The surface this antibody covers is a patch where several strands of the target meet long loops, with helices along the rim. The target is an antibiotic biosynthesis monooxygenase from Acidithrix ferrooxidans, and the binder is an Fv, a VH domain paired with a VL domain. Nothing here is measured: the structures are predictions, and every judgment about binding is inferred from them.

Target sequence: MAIKVLFEFKLNENAIDQGKKKLSEILVDTRAFDGCVSVEVVADLKDATHYVLLETWRSKEHYFAYGKWRAGDGATDLGTFFSAPPAISLFEITDI

Starting binder: VH: EVQLQQSGPELVKPGASVKVSCKASGYKFTDYFMYWVKQNHGESLEWIAYINPGNGNKFYNQKFQGKATVTLDKSSSTAFMHLNSLTSEDSAVYYCARHFFFLDFWGQGTLVTVSA VL: QAVVTQESALTTSPGETVTLTCRSSTGAVGTRINRNWVQEKPDHLFSGLIGVADYRMPGVPARFSGSLTGDKAVLTITGAQTEDEAIYFCALSNIELLVFGGGTKLTVL

Numbering runs sequentially along each chain and follows no antibody scheme. Binder residues always carry VH or VL, and all others belong to the target. Each round mutates the incumbent, the best design so far, and is compared with it.

Q: What does VH N57V/VH F100L/VL T31P do to the starting design?

A: Predicted affinity rises sharply, and this becomes the incumbent. VH V57 trades the asparagine's hydrogen bond to N12 for packing against N12 and S83. In CDR-H3, VH F100 rested on A71, whereas the leucine settles against F82 and P86, good nonpolar partners. In CDR-L1, VL P31 turns a glancing contact into a backbone hydrogen bond to S89 and packing against F91. Unmutated VH Y50 also gains a hydrogen bond to the S83 backbone. Since the mutations arrive together, none can claim the credit alone.

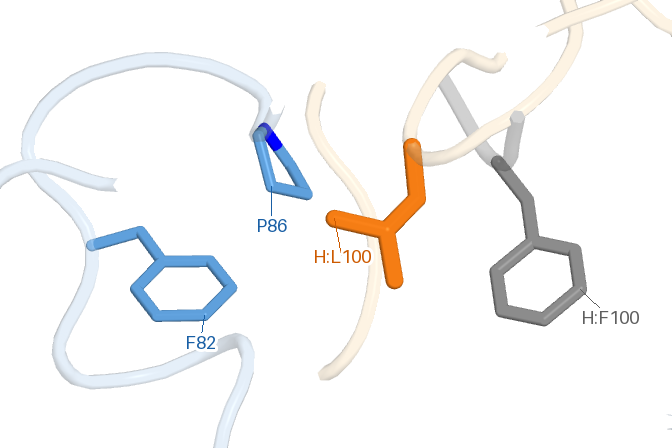
VH F100L near target F82 and P86, with the old binder overlaid on the new pose, the old side chain in gray, the new one in orange and target residues in blue. Only one of the repeated predictions is pictured each time, with dashes for its possible hydrogen bonds; only those that persist from model to model count as bonds in the text.

Q: How does VH F33L/VH Y35H/VH F101L fare?

A: It comes out behind in the prediction and is dropped. VH F33, in CDR-H1, spans the target loop from F82 to P85, but leucine reaches only A84 and P85. VH H35 just grazes P85, and VH L101 loses F7 while only brushing P86 and I88. Each side chain is smaller than before, so thinner packing is a plausible cause.

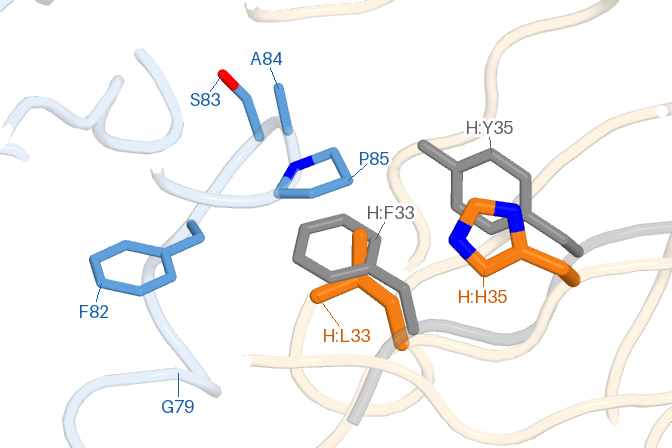
VH F33L/VH Y35H beside target G79 and F82 through P85.

Q: What about VH Y35L by itself?

A: Predicted binding is essentially unchanged, so the incumbent stays. The tyrosine's contact with P85 disappears, as does the hydrogen bond from VH Y50 to S83. Neither seems essential.

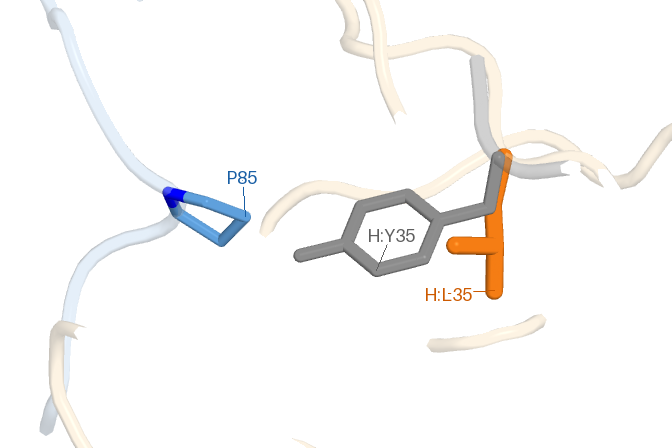
VH Y35L next to target P85.

Q: What happens with VL R32H?

A: The design ranks about level and is not kept. The arginine in CDR-L1 forms a salt bridge with E8, while histidine merely skims S89. An exposed salt bridge often earns little because water competes for both charges, which may be the case here.

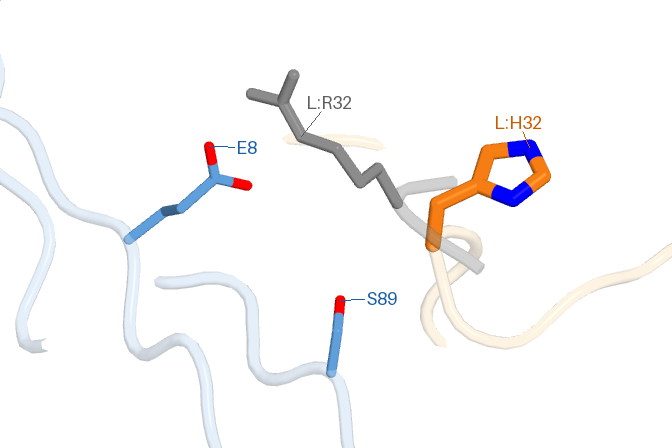
VL R32H with target E8 and S89.

Q: How does the complex respond to VH D31Y?

A: Predicted affinity hardly moves, and the aspartate stays. It sits loosely beside T76, D77, G79 and T80, and tyrosine makes firmer contact with T76 and D77. Elsewhere some contacts form and others break, including a hydrogen bond from VL N34 to the P86 backbone, so the changes may cancel.

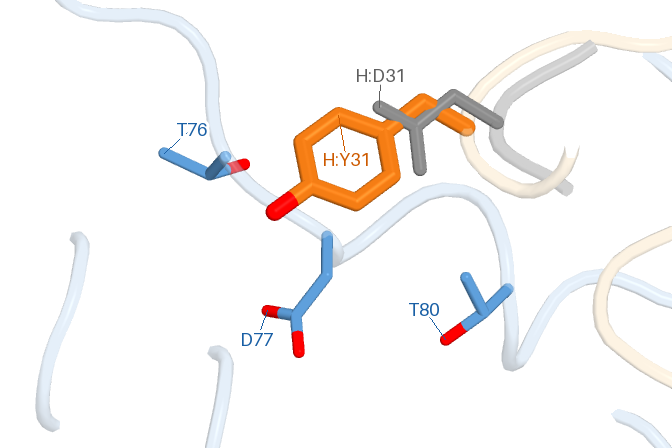
VH D31Y alongside target T76, D77 and T80.

Q: Where does VH F33I/VH N52Y/VH H99I land?

A: Far behind in the prediction, and it is discarded. In CDR-H2, VH N52 hydrogen-bonds to the backbone of G79 and F82. The bulkier tyrosine leans on those residues and bonds to the A84 backbone instead. VH I33 keeps only P85, VH I99 gives up the histidine's contact with that proline, and the whole binder shifts. The close fit around this loop appears to be disturbed.

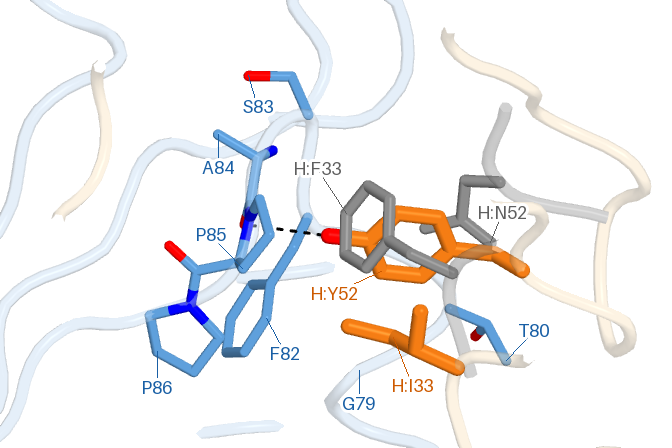
VH N52Y/VH F33I along target G79, T80 and F82 through P86.

Q: What comes of VH H99F/VH F101W/VL I95M?

A: The prediction is close to a tie, leaving the incumbent in place. VH F99 and VH W101 touch the same residues as their predecessors: P85 for the first, and F7, P86 and I88 for the second. In CDR-L3, flexible VL M95 adds F9 and H50 to the isoleucine's E8 and K10. However, the salt bridge from VL E96 to K10 and the VH Y50 hydrogen bond are lost, perhaps offsetting that reach.

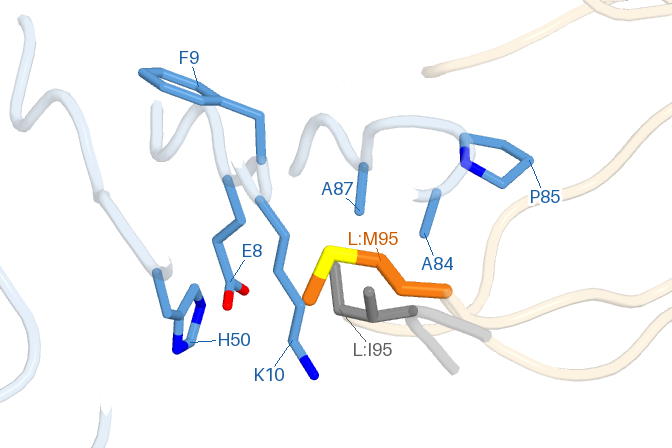
VL I95M among target E8, F9, K10, H50, A84, P85 and A87.

Q: And VH T30Y/VH V57T/VL V52L?

A: Predicted binding stays much the same, and nothing is carried forward. VH Y30 is as marginal to T80 as the threonine was. VH T57, shaped like valine but with a hydroxyl, keeps S83 and hydrogen-bonds to N12. VL L52 still meets I88, although VH F101 loses it. The interface changes little overall.

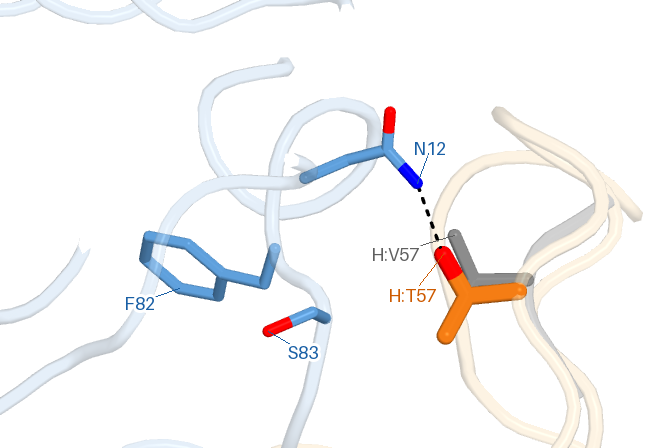
VH V57T near target N12, F82 and S83.

Q: What is the effect of VH L100M/VH F101K/VL V52L?

A: It ranks neither better nor worse to any real degree, so the incumbent holds. VH M100 leaves F82 and P86 for A71. VH K101 abandons the phenylalanine's nonpolar patch and only brushes Y63, G67 and I88, while VL L52 extends to P86. Several polar contacts also vanish, and the contacts do not explain why so much loss costs so little.

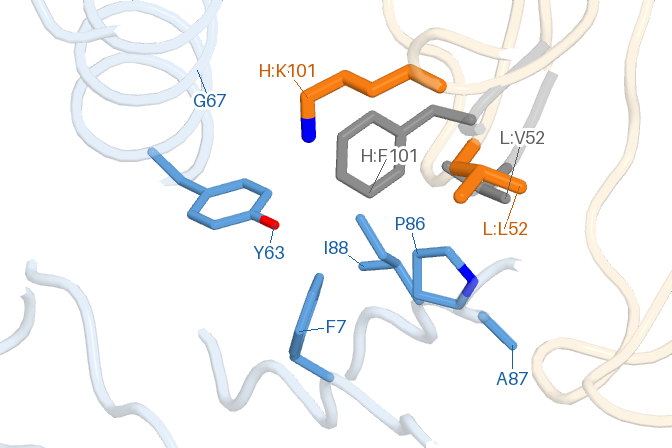
VH F101K/VL V52L with target F7, Y63, G67, P86, A87 and I88.

Q: How does VH F33L/VH Y50N/VL Y55A compare?

A: It is predicted to destabilize the complex severely and is set aside. VH L33 again loses F82 and S83. In CDR-H2, VH Y50 covers A84 and P85 and bonds to the S83 backbone, but the shorter asparagine makes no lasting contact. In CDR-L2, VL A55 can hardly reach F64, where the tyrosine rested. Removing so much aromatic surface probably accounts for the drop, though the shares cannot be separated.

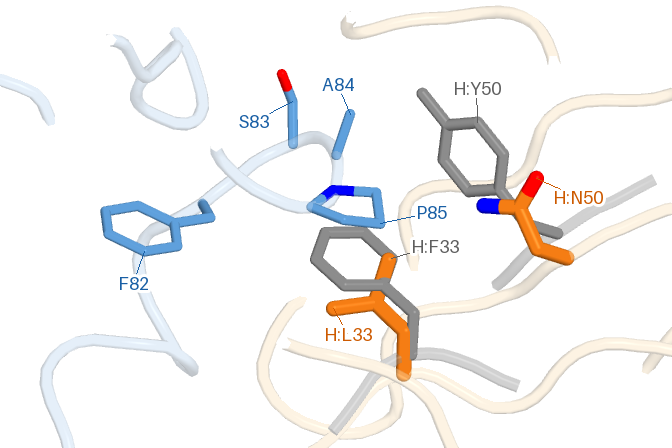
VH F33L/VH Y50N facing target F82 through P85.

Q: What does VH N55Y do on its own?

A: Predicted binding is stronger, making this the new incumbent. The CDR-H2 asparagine touches N12 and hydrogen-bonds to the backbone of T80 and F82. Tyrosine gives up those bonds and lies against N12, A15 and F81. Meanwhile the VH T30 backbone picks up a hydrogen bond to T80, and VH L100 reaches G79. The ring seems to cover a partly nonpolar patch beyond the asparagine's reach.

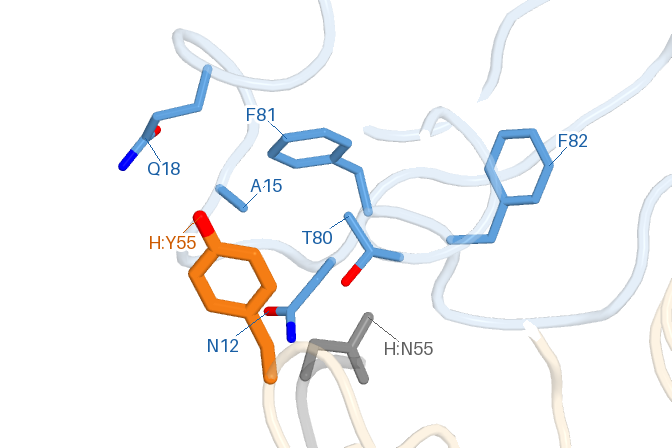
VH N55Y among target N12, A15, Q18, T80, F81 and F82.

Q: Next is VH Y50V. How does it rank?

A: It ranks worse, and the tyrosine is retained. Valine loses the contacts with A84 and P85 along with the hydrogen bond to S83. That bond has disappeared in level rounds too, so the missing ring is the likelier cause. Being hydrophobic is apparently not enough if the side chain cannot reach the loop.

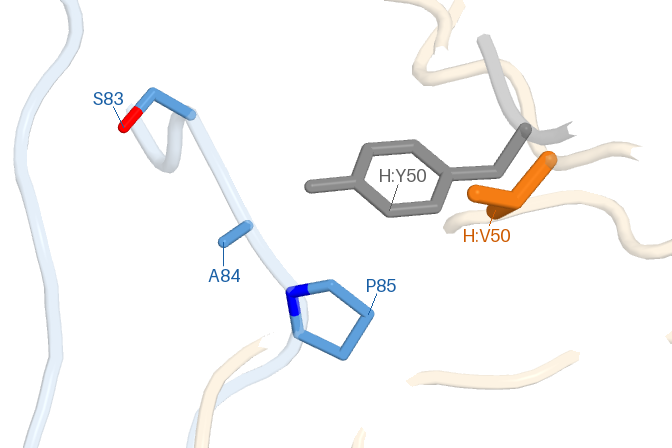
VH Y50V opposite target S83, A84 and P85.

Q: What follows from VH Y50W/VL I95M?

A: The pair is predicted to stabilize the complex and takes over as incumbent. VH W50 forgoes the S83 hydrogen bond but keeps a broad ring against A84 and P85. VL I95 was touching only K10, whereas methionine also reaches E8, F9 and A84. VH Y55 gains a hydrogen bond to Q18, though VH F33, VH Y35 and VH V57 each shed some packing. Both new side chains meet A84 and may complement each other, but neither is tested alone.

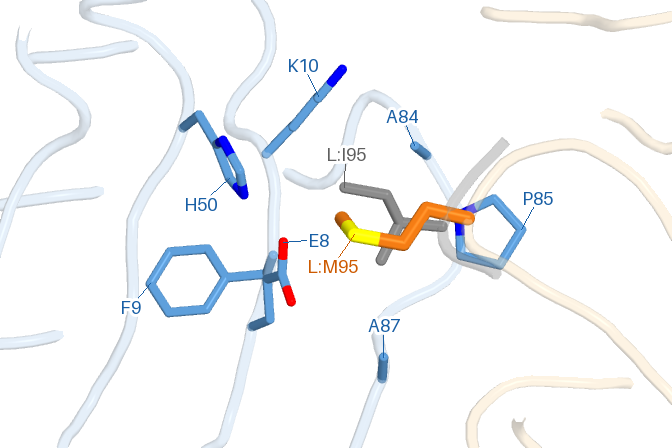
VL I95M with target E8, F9, K10, H50, A84, P85 and A87.

Q: How does VH G54Q/VH Y55N/VL V52L turn out?

A: Predicted affinity falls steeply, and the incumbent stands. VH N55 hydrogen-bonds to N12 but surrenders A15, F81 and Q18. VH Q54, like the glycine, scarcely meets T80, and VL L52 stays on I88. The bonds from VH T30 to T80 and VH N52 to G79 also break. Undoing round 11 probably contributes, and replacing glycine may also strain the CDR-H2 turn.

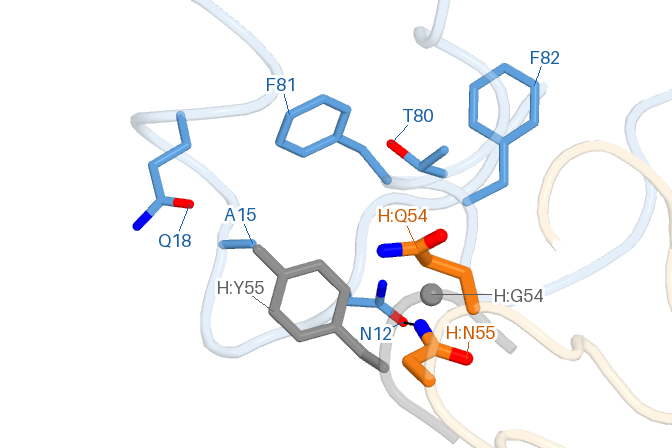
VH Y55N/VH G54Q near target N12, A15, Q18, T80, F81 and F82.

Q: What about VH W50S/VH V57N?

A: Predicted binding is weaker, so neither mutation is kept. Serine loses the tryptophan's hold on A84 and P85, and VL M95 loses A84 too. VH N57 keeps S83 and regains its hydrogen bond to N12, and nearby aromatics pick up contacts with the loop. These evidently fail to compensate, in line with the other small residues tried at VH 50.

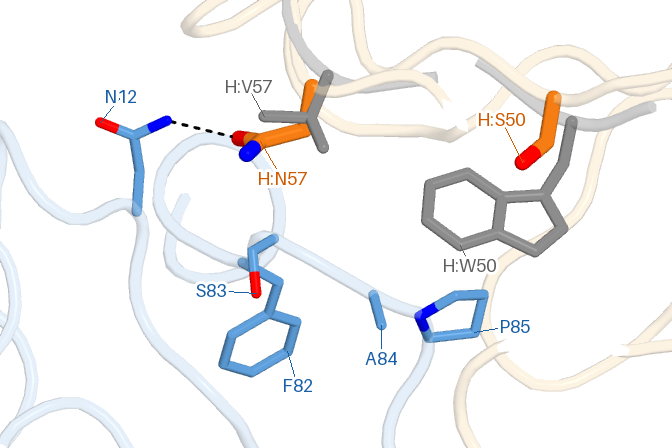
VH V57N/VH W50S beside target N12 and F82 through P85.

Q: What does the prediction make of VH N52W/VH G54L/VH Y55I?

A: It ranks far worse and is rejected. The mutations remove the amide that bonds to G79 and F82, the flexible glycine, and the ring lying against N12, A15 and F81. The binder can no longer be placed reliably, so its new contacts are unknown. Crowding in CDR-H2 is a reasonable guess.

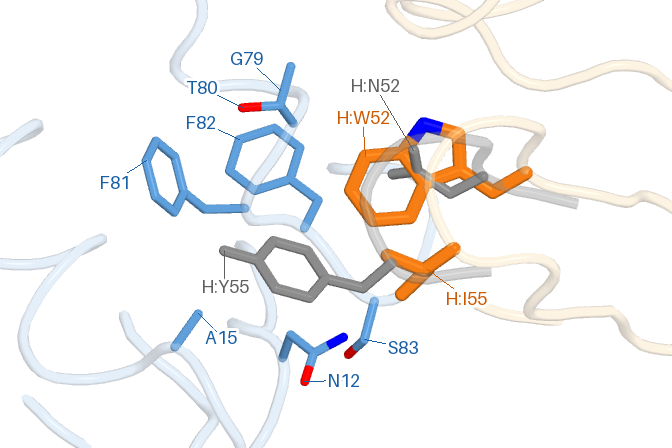
VH N52W/VH Y55I with target N12, A15 and G79 through S83.

Q: What is the result of VH N52T/VL P31M/VL R32E?

A: Predicted affinity falls, and the incumbent is unchanged. VH T52 loses the asparagine's backbone hydrogen bonds and only grazes F82. VL M31 lets go of S89 and F91, and VL E32 loses the arginine's faint contact with them. VH D31 gains a hydrogen bond to T80, while VH Y55 loses its bond to Q18. Loosening both the loop and the strand contacts probably explains the decline.

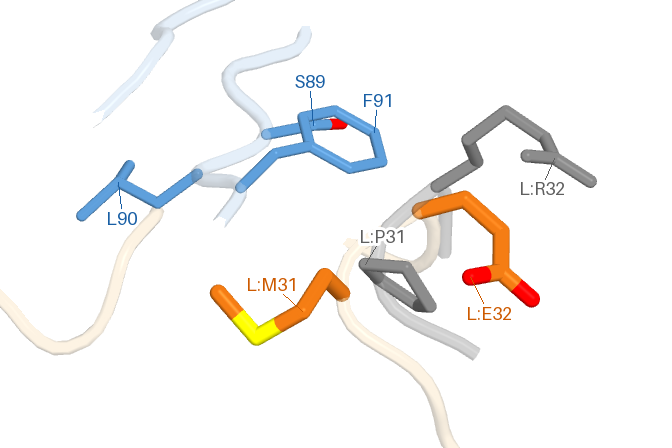
VL P31M/VL R32E by target S89, L90 and F91.

The best design overall comes from round 13 and carries VH Y50W/VH N55Y/VH N57V/VH F100L/VL T31P/VL I95M. Its interface is confidently modelled, and its predicted binding is much stronger than the starting design's.

Final binder: VH: EVQLQQSGPELVKPGASVKVSCKASGYKFTDYFMYWVKQNHGESLEWIAWINPGYGVKFYNQKFQGKATVTLDKSSSTAFMHLNSLTSEDSAVYYCARHLFFLDFWGQGTLVTVSA VL: QAVVTQESALTTSPGETVTLTCRSSTGAVGPRINRNWVQEKPDHLFSGLIGVADYRMPGVPARFSGSLTGDKAVLTITGAQTEDEAIYFCALSNMELLVFGGGTKLTVL

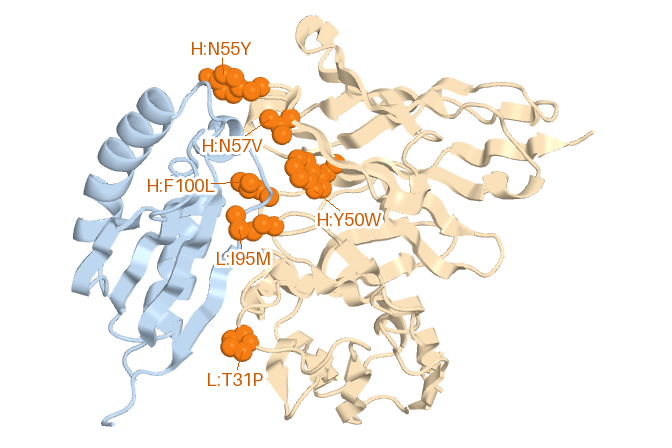
The whole final complex, with the target in pale blue, the binder in pale orange and side chains that differ from the start as orange spheres.

So what does this target want? The predictions favor aromatic coverage of its loop from G79 to P86 and the patch beside it. The clearest evidence, from single mutations, supports a large ring at VH 50 over A84 and P85, and tyrosine at VH 55 against N12, A15 and F81. They also favor keeping VH F33 across the loop and VH N52 as a compact partner for its backbone, although those are only ever replaced alongside other mutations.

Along the strands, the favored design uses proline at VL 31 for S89 and F91, and methionine at VL 95 for E8 through K10. VH V57, VH L100 and VH F101 add nonpolar contacts, but these positions accept other residues in level rounds. VH 31, VH 35 and VL 32 each tolerate the single substitution tried. The predictions argue against small side chains at VH 50, removing several aromatics at once, and crowding VH 52 and VH 54. An extra hydrogen bond or salt bridge seems a poor trade for a well-placed ring.